Q: A threonine on the target, ringed by binder side chains, stands out at this site. The target is the glycan binding protein Y3-like domain-containing protein from Cronartium quercuum f. sp. fusiforme, and the design is a 94-residue minibinder.

Target sequence: MSFNIRNLVILSFALFAYVYGKCRTSGATYGTPANRARASQALQSVCAELAGTYGASETKSTCRDSPENVRFNFVLQHVKNGQRVIDANECMDGMNKEITGCNQGGDTTYTNWRYSVDPNTGLCQ

Starting binder: DKFELLMEIFAQINFVANESDDDDEEEEEKLEELLKQLKQAIKEIFGSDEDYEELSKELLKVAKKYSKNPSKRLKYSQKFIKILGILYEKYESQ

The two are predicted to dock like this:
């Protein structure tokens, strides 16, 4: 029996998370829970690549393939004026919040950094 | 889908845990309720099935550690998602 209370709770929390966070509401998902875990595990190599010094409004991005015909697109942006350094742990923390919170990808700006992780059908170019 | 439900509850825990750093009592109450929901969902999905007992207990343990350890939330969120993936693959292989 599908409980109406569960559906109502899920819908309420999904709407609340959508309003607060910047979860995408269309497009590909991460696929299976195992594949979502692959996106999270990829963060070590992703953030080794993306960490470092960013100028004003500078954006860097990278991509990783997965076995489920879903690629993971990662974008990191310094959203303030001037120069700022981000280390790998800070990068991973921000990216993983998007993976954890948003099944179809997330794109959230915090004080200094915008984090985007977006699953898309197909392979990296 | 039972794995989607577990991940959605943890996504809500993630949202509440990272929403505010200044209202510890209200945040603790919300997190405790979500952890109770997670515990109940795990019980409904896996019950007393011995094949899943250890991993399902670890899944709940990791969610609790995530909630109680702000400085280790990256570690425990990655671990939660990893264990859920392992549970999914085990379930699909049977």
């Amino acid at each position: 029996m599908s409980f109406n209370i569960r559906n109502l709770v899920i819908l309420s929390f999904a709407l609340f998370a959508y309003v607060y966070g910047k979860c995408r509401t269309s497009g590909a998902t991460y696929g299976t829970p195992a594949n979502r875990a692959r996106a999270s595990q990829a963060l070590q190599s992703v953030c080794a690549e993306l960490a470092g010094t960013y100028g004003a409004s500078e954006t860097k991005s990278t991509c990783r393939d997965s076995p489920e015909n879903v690629r993971f697109n990662f974008v990191l942006q310094h959203v303030k004026n001037g120069q700022r350094v981000i280390d790998a742990n800070e990068c991973m923390d921000g990216m993983n919040k998007e993976i954890t919170g948003c099944n179809q990808g997330g794109d959230t700006t915090y004080t200094n950094w915008r984090y985007s992780v977006d699953p898309n059908t197909g392979l990296c170019q | 889908d039972k794995f989607e439900l577990l991940m959605e509850i943890f996504a809500q825990i993630n949202f509440v845990a990272n929403e505010s750093d200044d209202d510890d009592e209200e945040e603790e109450e919300k997190l405790e309720e979500l952890l109770k929901q997670l515990k109940q969902a795990i019980k409904e999905i896996f019950g007393s099935d011995e094949d899943y007992e250890e991993l399902s207990k670890e899944l709940l343990k990791v969610a609790k550690k995530y909630s109680k350890n702000p400085s280790k939330r990256l570690k425990y969120s990655q671990k939660f998602i990893k264990i859920l993936g392992i549970l999914y693959e085990k379930y699909e292989s049977q």

How do they fit together?

A: That threonine is T100. The binder's first helix lies against it and against target F13, F16 and Y20, while its fourth helix meets target T32, P33, A37, S40 and N96, among others. All structures and binding changes here come from a computational model's assessment of predicted interfaces, not from measurement.

Q: With the starting design as the parent, what does N14A do?

A: Predicted affinity decreases sharply. Binder N14, in the first helix, rests against target T100, and alanine removes its amide group. The mutant cannot be placed reliably on the target, so it is only an inference that the amide's bulk or polarity is needed beside the threonine.

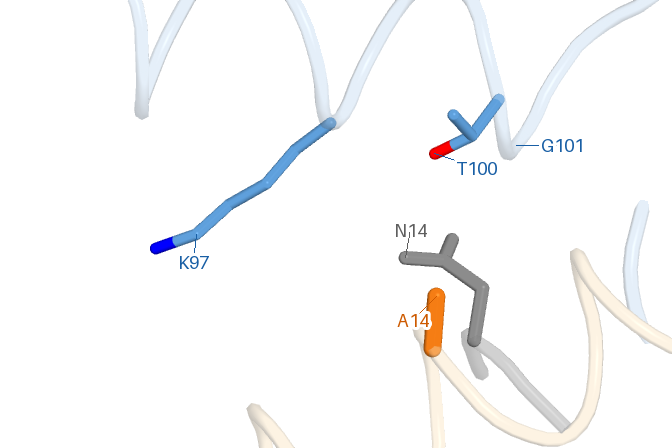
N14A near target K97, T100 and G101, with the old side chain gray, the new one orange and target residues blue. Throughout, dashed lines are the polar contacts of just the one model drawn; the text follows the consensus of the predictions, so the two can differ.

Q: What about E44I/Y88N?

A: This mutant is predicted to bind far more weakly. Binder E44, in the second helix, has no consistent target contact, whereas Y88, in the fourth, covers target T32 and P33. Aromatic rings pair well with proline, so losing the ring is a plausible cause, but no dependable complex emerges and the changes are not separated.

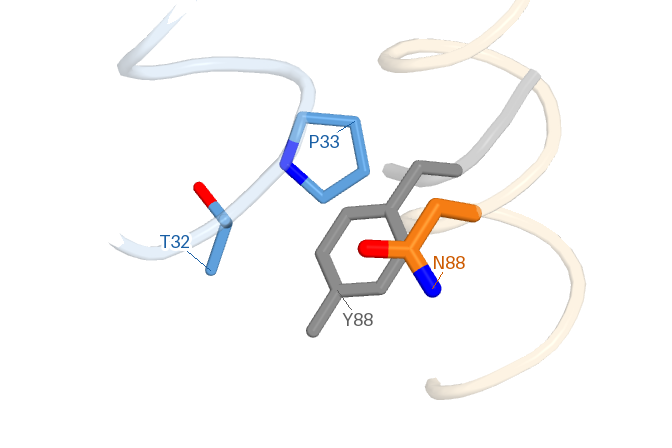
Y88N beside target T32 and P33.

Q: And K82F, in the fourth helix?

A: Computed binding stays about level. Binder K82 only grazes target A37 and Q41. Phenylalanine settles against Q41 and binder F3 picks up target P33, but binder Q78 loses a hydrogen bond to target S40. The gains and the loss may cancel, and the change is not kept.

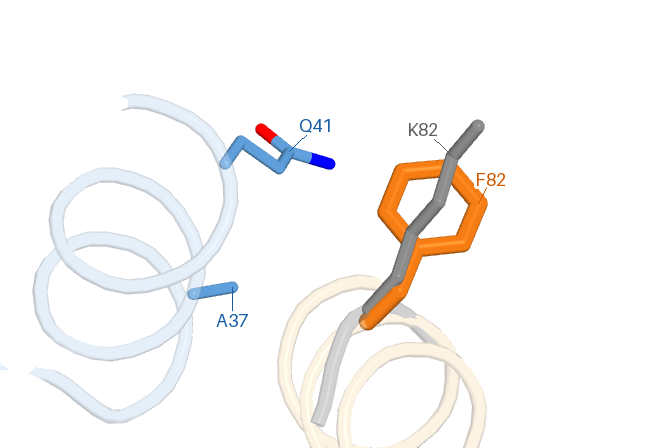
K82F with target A37 and Q41.

Q: What happens with Q12W?

A: Predicted affinity is essentially unchanged. Binder Q12, in the first helix, touches target F13, and tryptophan spreads across S12, F13 and F16. A large ring seems suited to this aromatic patch, yet the wider contact brings no evident benefit, so the parent stays.

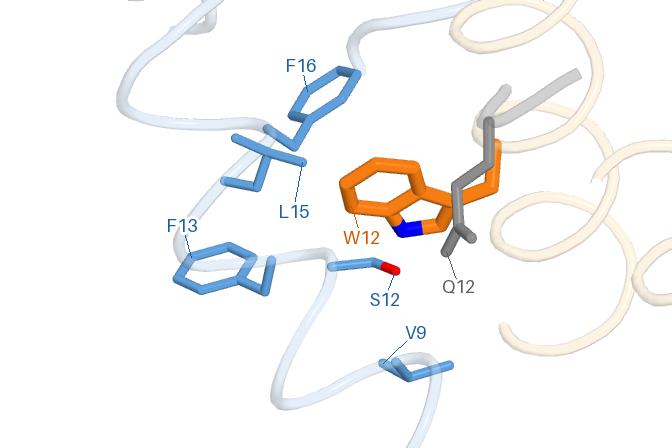
Q12W among target V9, S12, F13, L15 and F16.

Q: How does F15L fare?

A: It is predicted to bind worse. Binder F15, also in the first helix, nestles against target F16 and Y20. Leucine is still hydrophobic but has no flat aromatic face, which those rings may prefer. Its own contacts are unknown because the mutant's placement is uncertain.

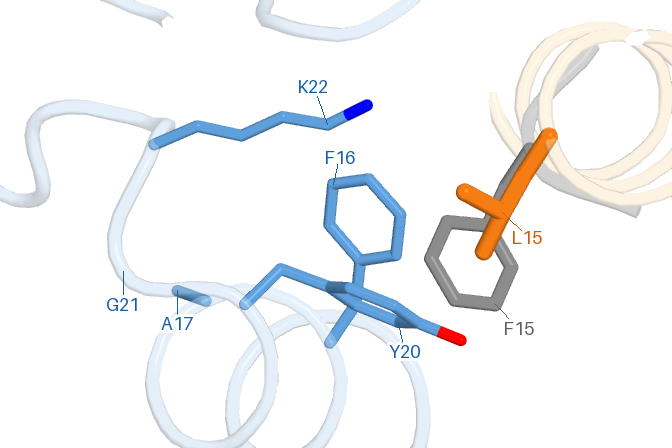
F15L near target F16, A17, Y20, G21 and K22.

Q: One turn along that helix, what does E19N do?

A: The predicted effect is negative. Binder E19 leans on target Y20 and makes a backbone hydrogen bond to it. Asparagine is shorter, uncharged and less comfortable in a helix, so it might disturb the local backbone, though there is no trustworthy bound structure to confirm that.

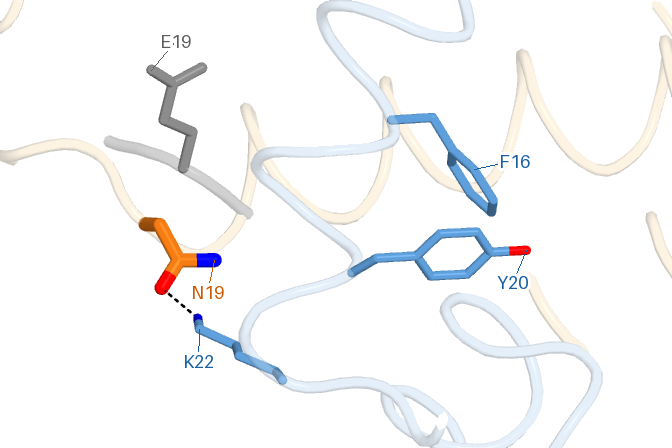
E19N with target F16, Y20 and K22.

Q: What about F15I?

A: Computed binding goes down, and the mutant finds no well-defined position on the target. Isoleucine, like leucine, fails to replace the binder's ring against target F16 and Y20. Together they suggest that aromatic shape or size matters here, beyond hydrophobicity alone.

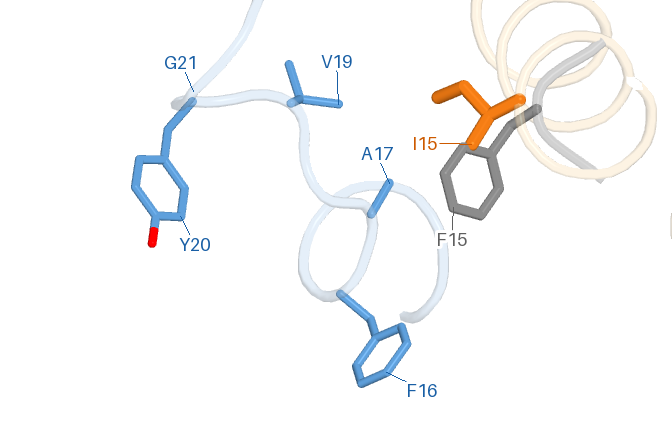
F15I near target F16, A17, V19, Y20 and G21.

Q: What does Y66V do, in the binder's third helix?

A: This mutant is predicted to bind more tightly and becomes the parent. Neither tyrosine nor valine holds a target contact. Elsewhere, binder F3 gains target P33 and binder Q12 gains target F16, while binder A11 and I81 lose target G101 and T100, respectively. The helices may settle differently around the smaller side chain, an indirect effect.

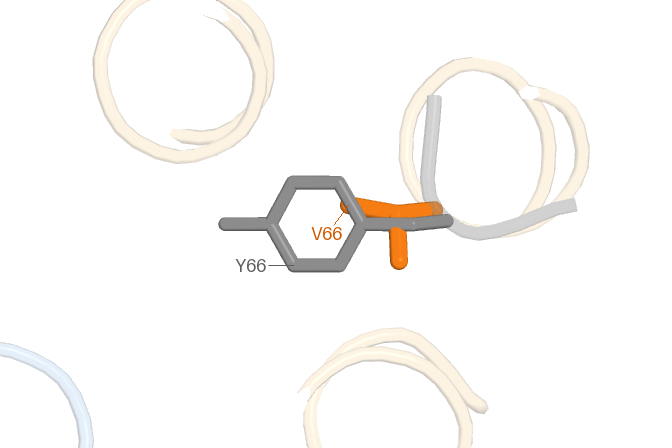
Y66V, with no target residue near enough to draw.

Q: On that parent, what about F3N/E33D?

A: The predicted effect is strongly negative, with no reliable binding arrangement. Binder F3, early in the first helix, lies on target P33, while binder E33, in the second, just brushes target L8. Replacing a ring on proline with a small polar group could be costly, but the shortened acid may also contribute.

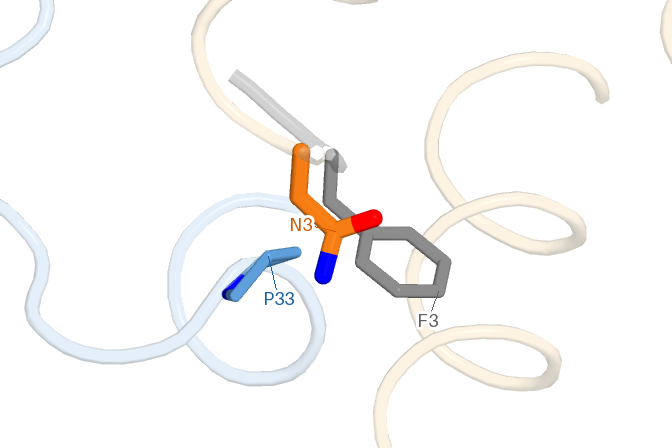
F3N beside target P33.

Q: And G85W/Y88L?

A: It is predicted to bind much worse, and its position on the target is unresolved. Both changes are in the binder's fourth helix, where G85 skims target P33 and A34 and Y88 meets target T32 and P33. Tryptophan may crowd a close approach, and leucine gives up the aromatic face. Either or both could be responsible.

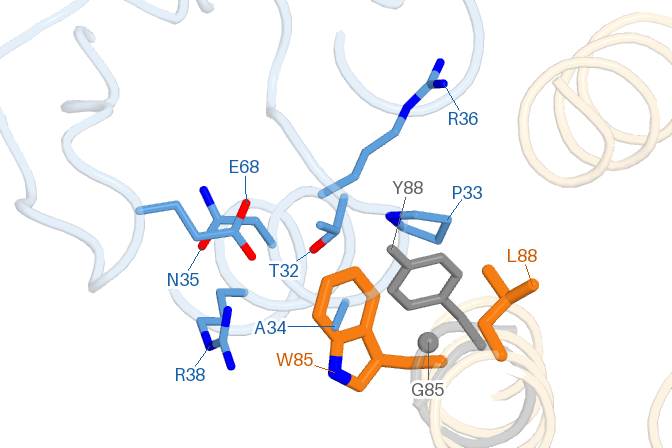
G85W/Y88L overlaid on the parent's pose, with target T32, P33, A34, N35, R36, R38 and E68.

Q: How does K82Q compare with the parent?

A: Predicted affinity increases, and the change is carried forward. Glutamine, like lysine, makes only glancing contact with target A37 and Q41. Binder I81 regains target T100, while binder Q40 loses a contact with target I5. Removing the positive charge might help near target R38, but phenylalanine also removes it without benefit on the earlier parent, so charge alone is an incomplete explanation.

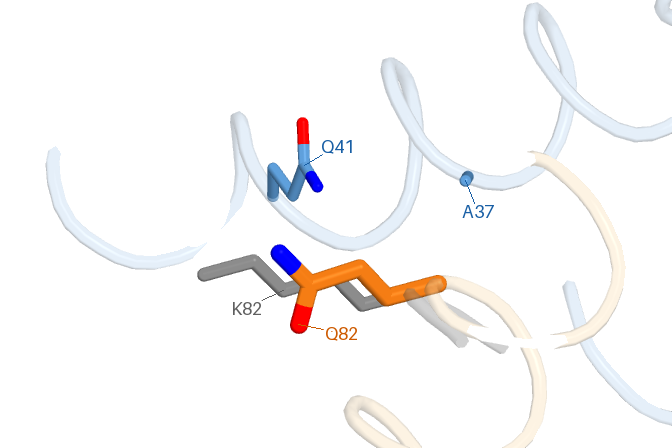
K82Q with target A37 and Q41.

Q: What happens with V16I/I81L?

A: Computed binding goes up, making this mutant the parent. Binder position 16, in the first helix, has no lasting target contact with either side chain. In the fourth helix, I81 touches target A37 and T100, whereas leucine keeps only A37, and binder A11 also loses T100. These contacts do not explain the gain. Better hydrophobic fit within the binder is possible, but neither change can be credited alone.

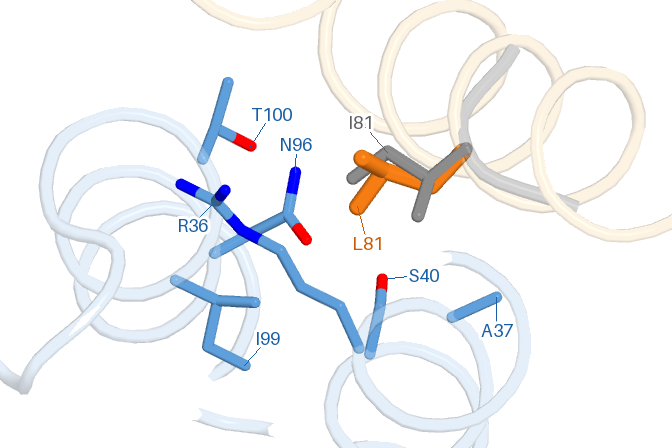
I81L among target R36, A37, S40, N96, I99 and T100.

Q: What about Q40D, in the binder's second helix?

A: The predicted effect is neutral, and the parent stays. At this stage neither glutamine nor aspartate engages the target consistently, so the added negative charge probably has little to act on.

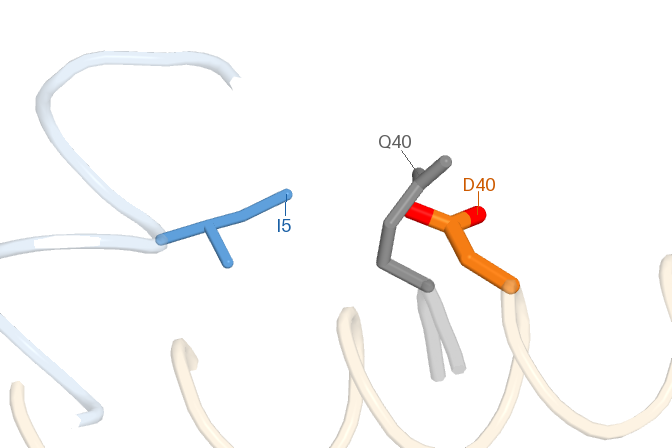
Q40D near target I5.

Q: And I13A, in the first helix?

A: Computed binding goes down steeply. Neither side chain has a stable target contact, but binder F10 and N14 come away from target T100 and binder S77 loses its hydrogen bond to it, although binder L81 gains contact there. I13 probably supports the binder's helices from within, holding other residues against the threonine.

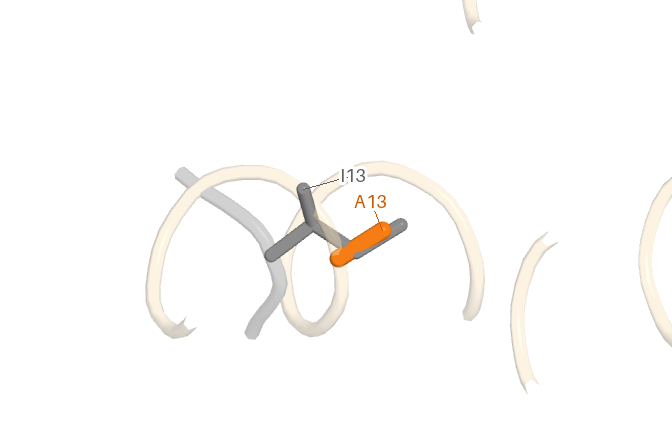
I13A, with no target residue within drawing range.

Q: What does E19A do?

A: It is predicted to bind about as well, and is not adopted. In this parent, binder E19 no longer holds target Y20, and alanine makes no regular contact either. The contrast with E19N could reflect alanine's greater liking for helices, or simply the different parent.

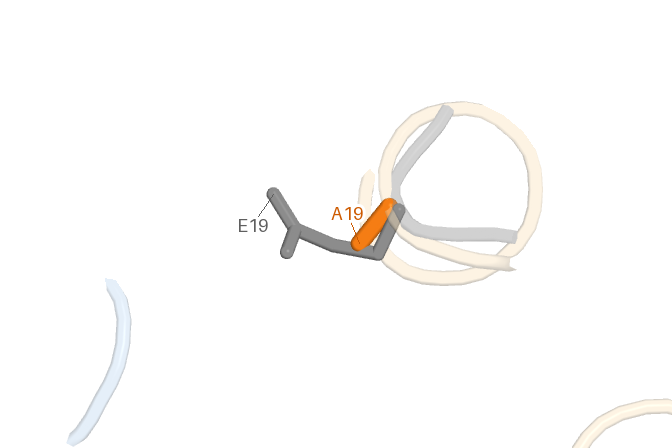
E19A, with no target residue close enough to show.

Q: How about K75Q?

A: Predicted affinity holds roughly steady, so lysine stays. Binder position 75 is in the fourth helix, but neither side chain keeps contact with the target, which may be why this swap matters less than the same one at 82.

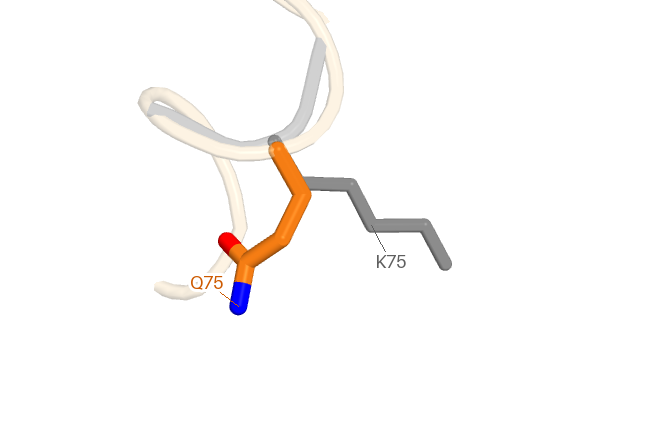
K75Q, without any target residue near enough to include.

Q: What happens with M7E/K36E?

A: Computed binding hardly moves, and neither change is kept. Binder M7, in the first helix, lies against target R36 and T100. Glutamate touches P33 and R36 and forms a salt bridge with that arginine, but gives up T100, perhaps an even trade. Binder position 36, in the second helix, has no persistent contact either way, and its separate effect is unknown.

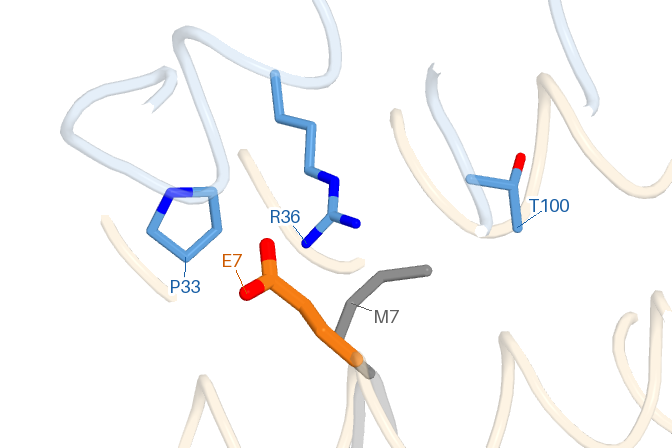
M7E with target P33, R36 and T100.

Q: And E8V/Q82K?

A: This mutant is predicted to bind more weakly. Binder position 8, in the first helix, touches target F13 with either side chain, and position 82 still only brushes target A37 and Q41, so the contacts offer no explanation. Undoing the favorable K82Q is a reasonable suspect, though valine's poorer fit to helices could also matter.

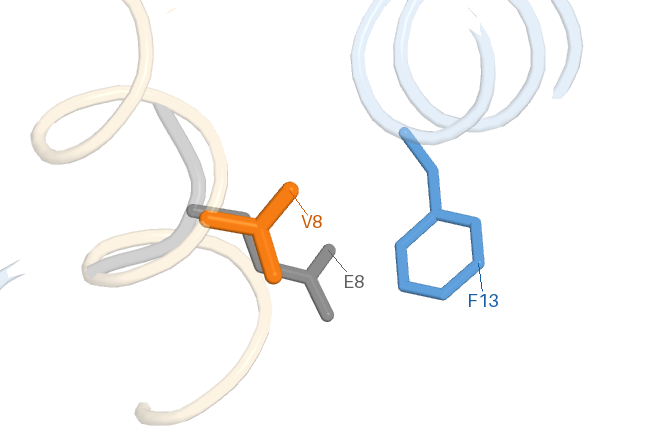
E8V beside target F13.

Q: Which design is best overall?

A: The one carrying V16I/Y66V/I81L/K82Q, which is predicted to bind far better than the starting design and has a confidently modelled interface.

Final binder: DKFELLMEIFAQINFIANESDDDDEEEEEKLEELLKQLKQAIKEIFGSDEDYEELSKELLKVAKKVSKNPSKRLKYSQKFLQILGILYEKYESQ

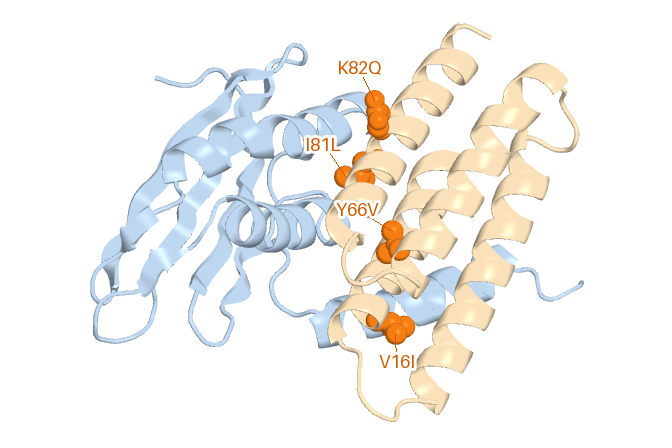
The whole final complex, with the target pale blue, the binder pale orange and side chains that differ from the start as orange spheres.

Q: What does this target want from a binder?

A: The predictions favor keeping target T100 enclosed by binder M7, F10 and N14, with S77 hydrogen bonding to it and to target N96. They favor an aromatic ring at binder 15 against target F16, V19 and Y20. Rings at binder 3 and 88 also appear to suit target P33, though that evidence comes from paired changes. Binder Q78 hydrogen bonds to target S40 and binder E89 forms a salt bridge with target R38, but neither is varied.

Around those contacts, the predictions favor valine at binder 66, glutamine at 82, isoleucine at 16 together with leucine at 81, and a substantial hydrophobic side chain at 13. They argue against alanine at 13 or 14, leucine or isoleucine at 15, asparagine at 19, and possibly bulk at 85. Extra rings at 12 or 82 add contact without raising predicted affinity. The computed gains come with the main contacts preserved and the residues behind and beside them adjusted.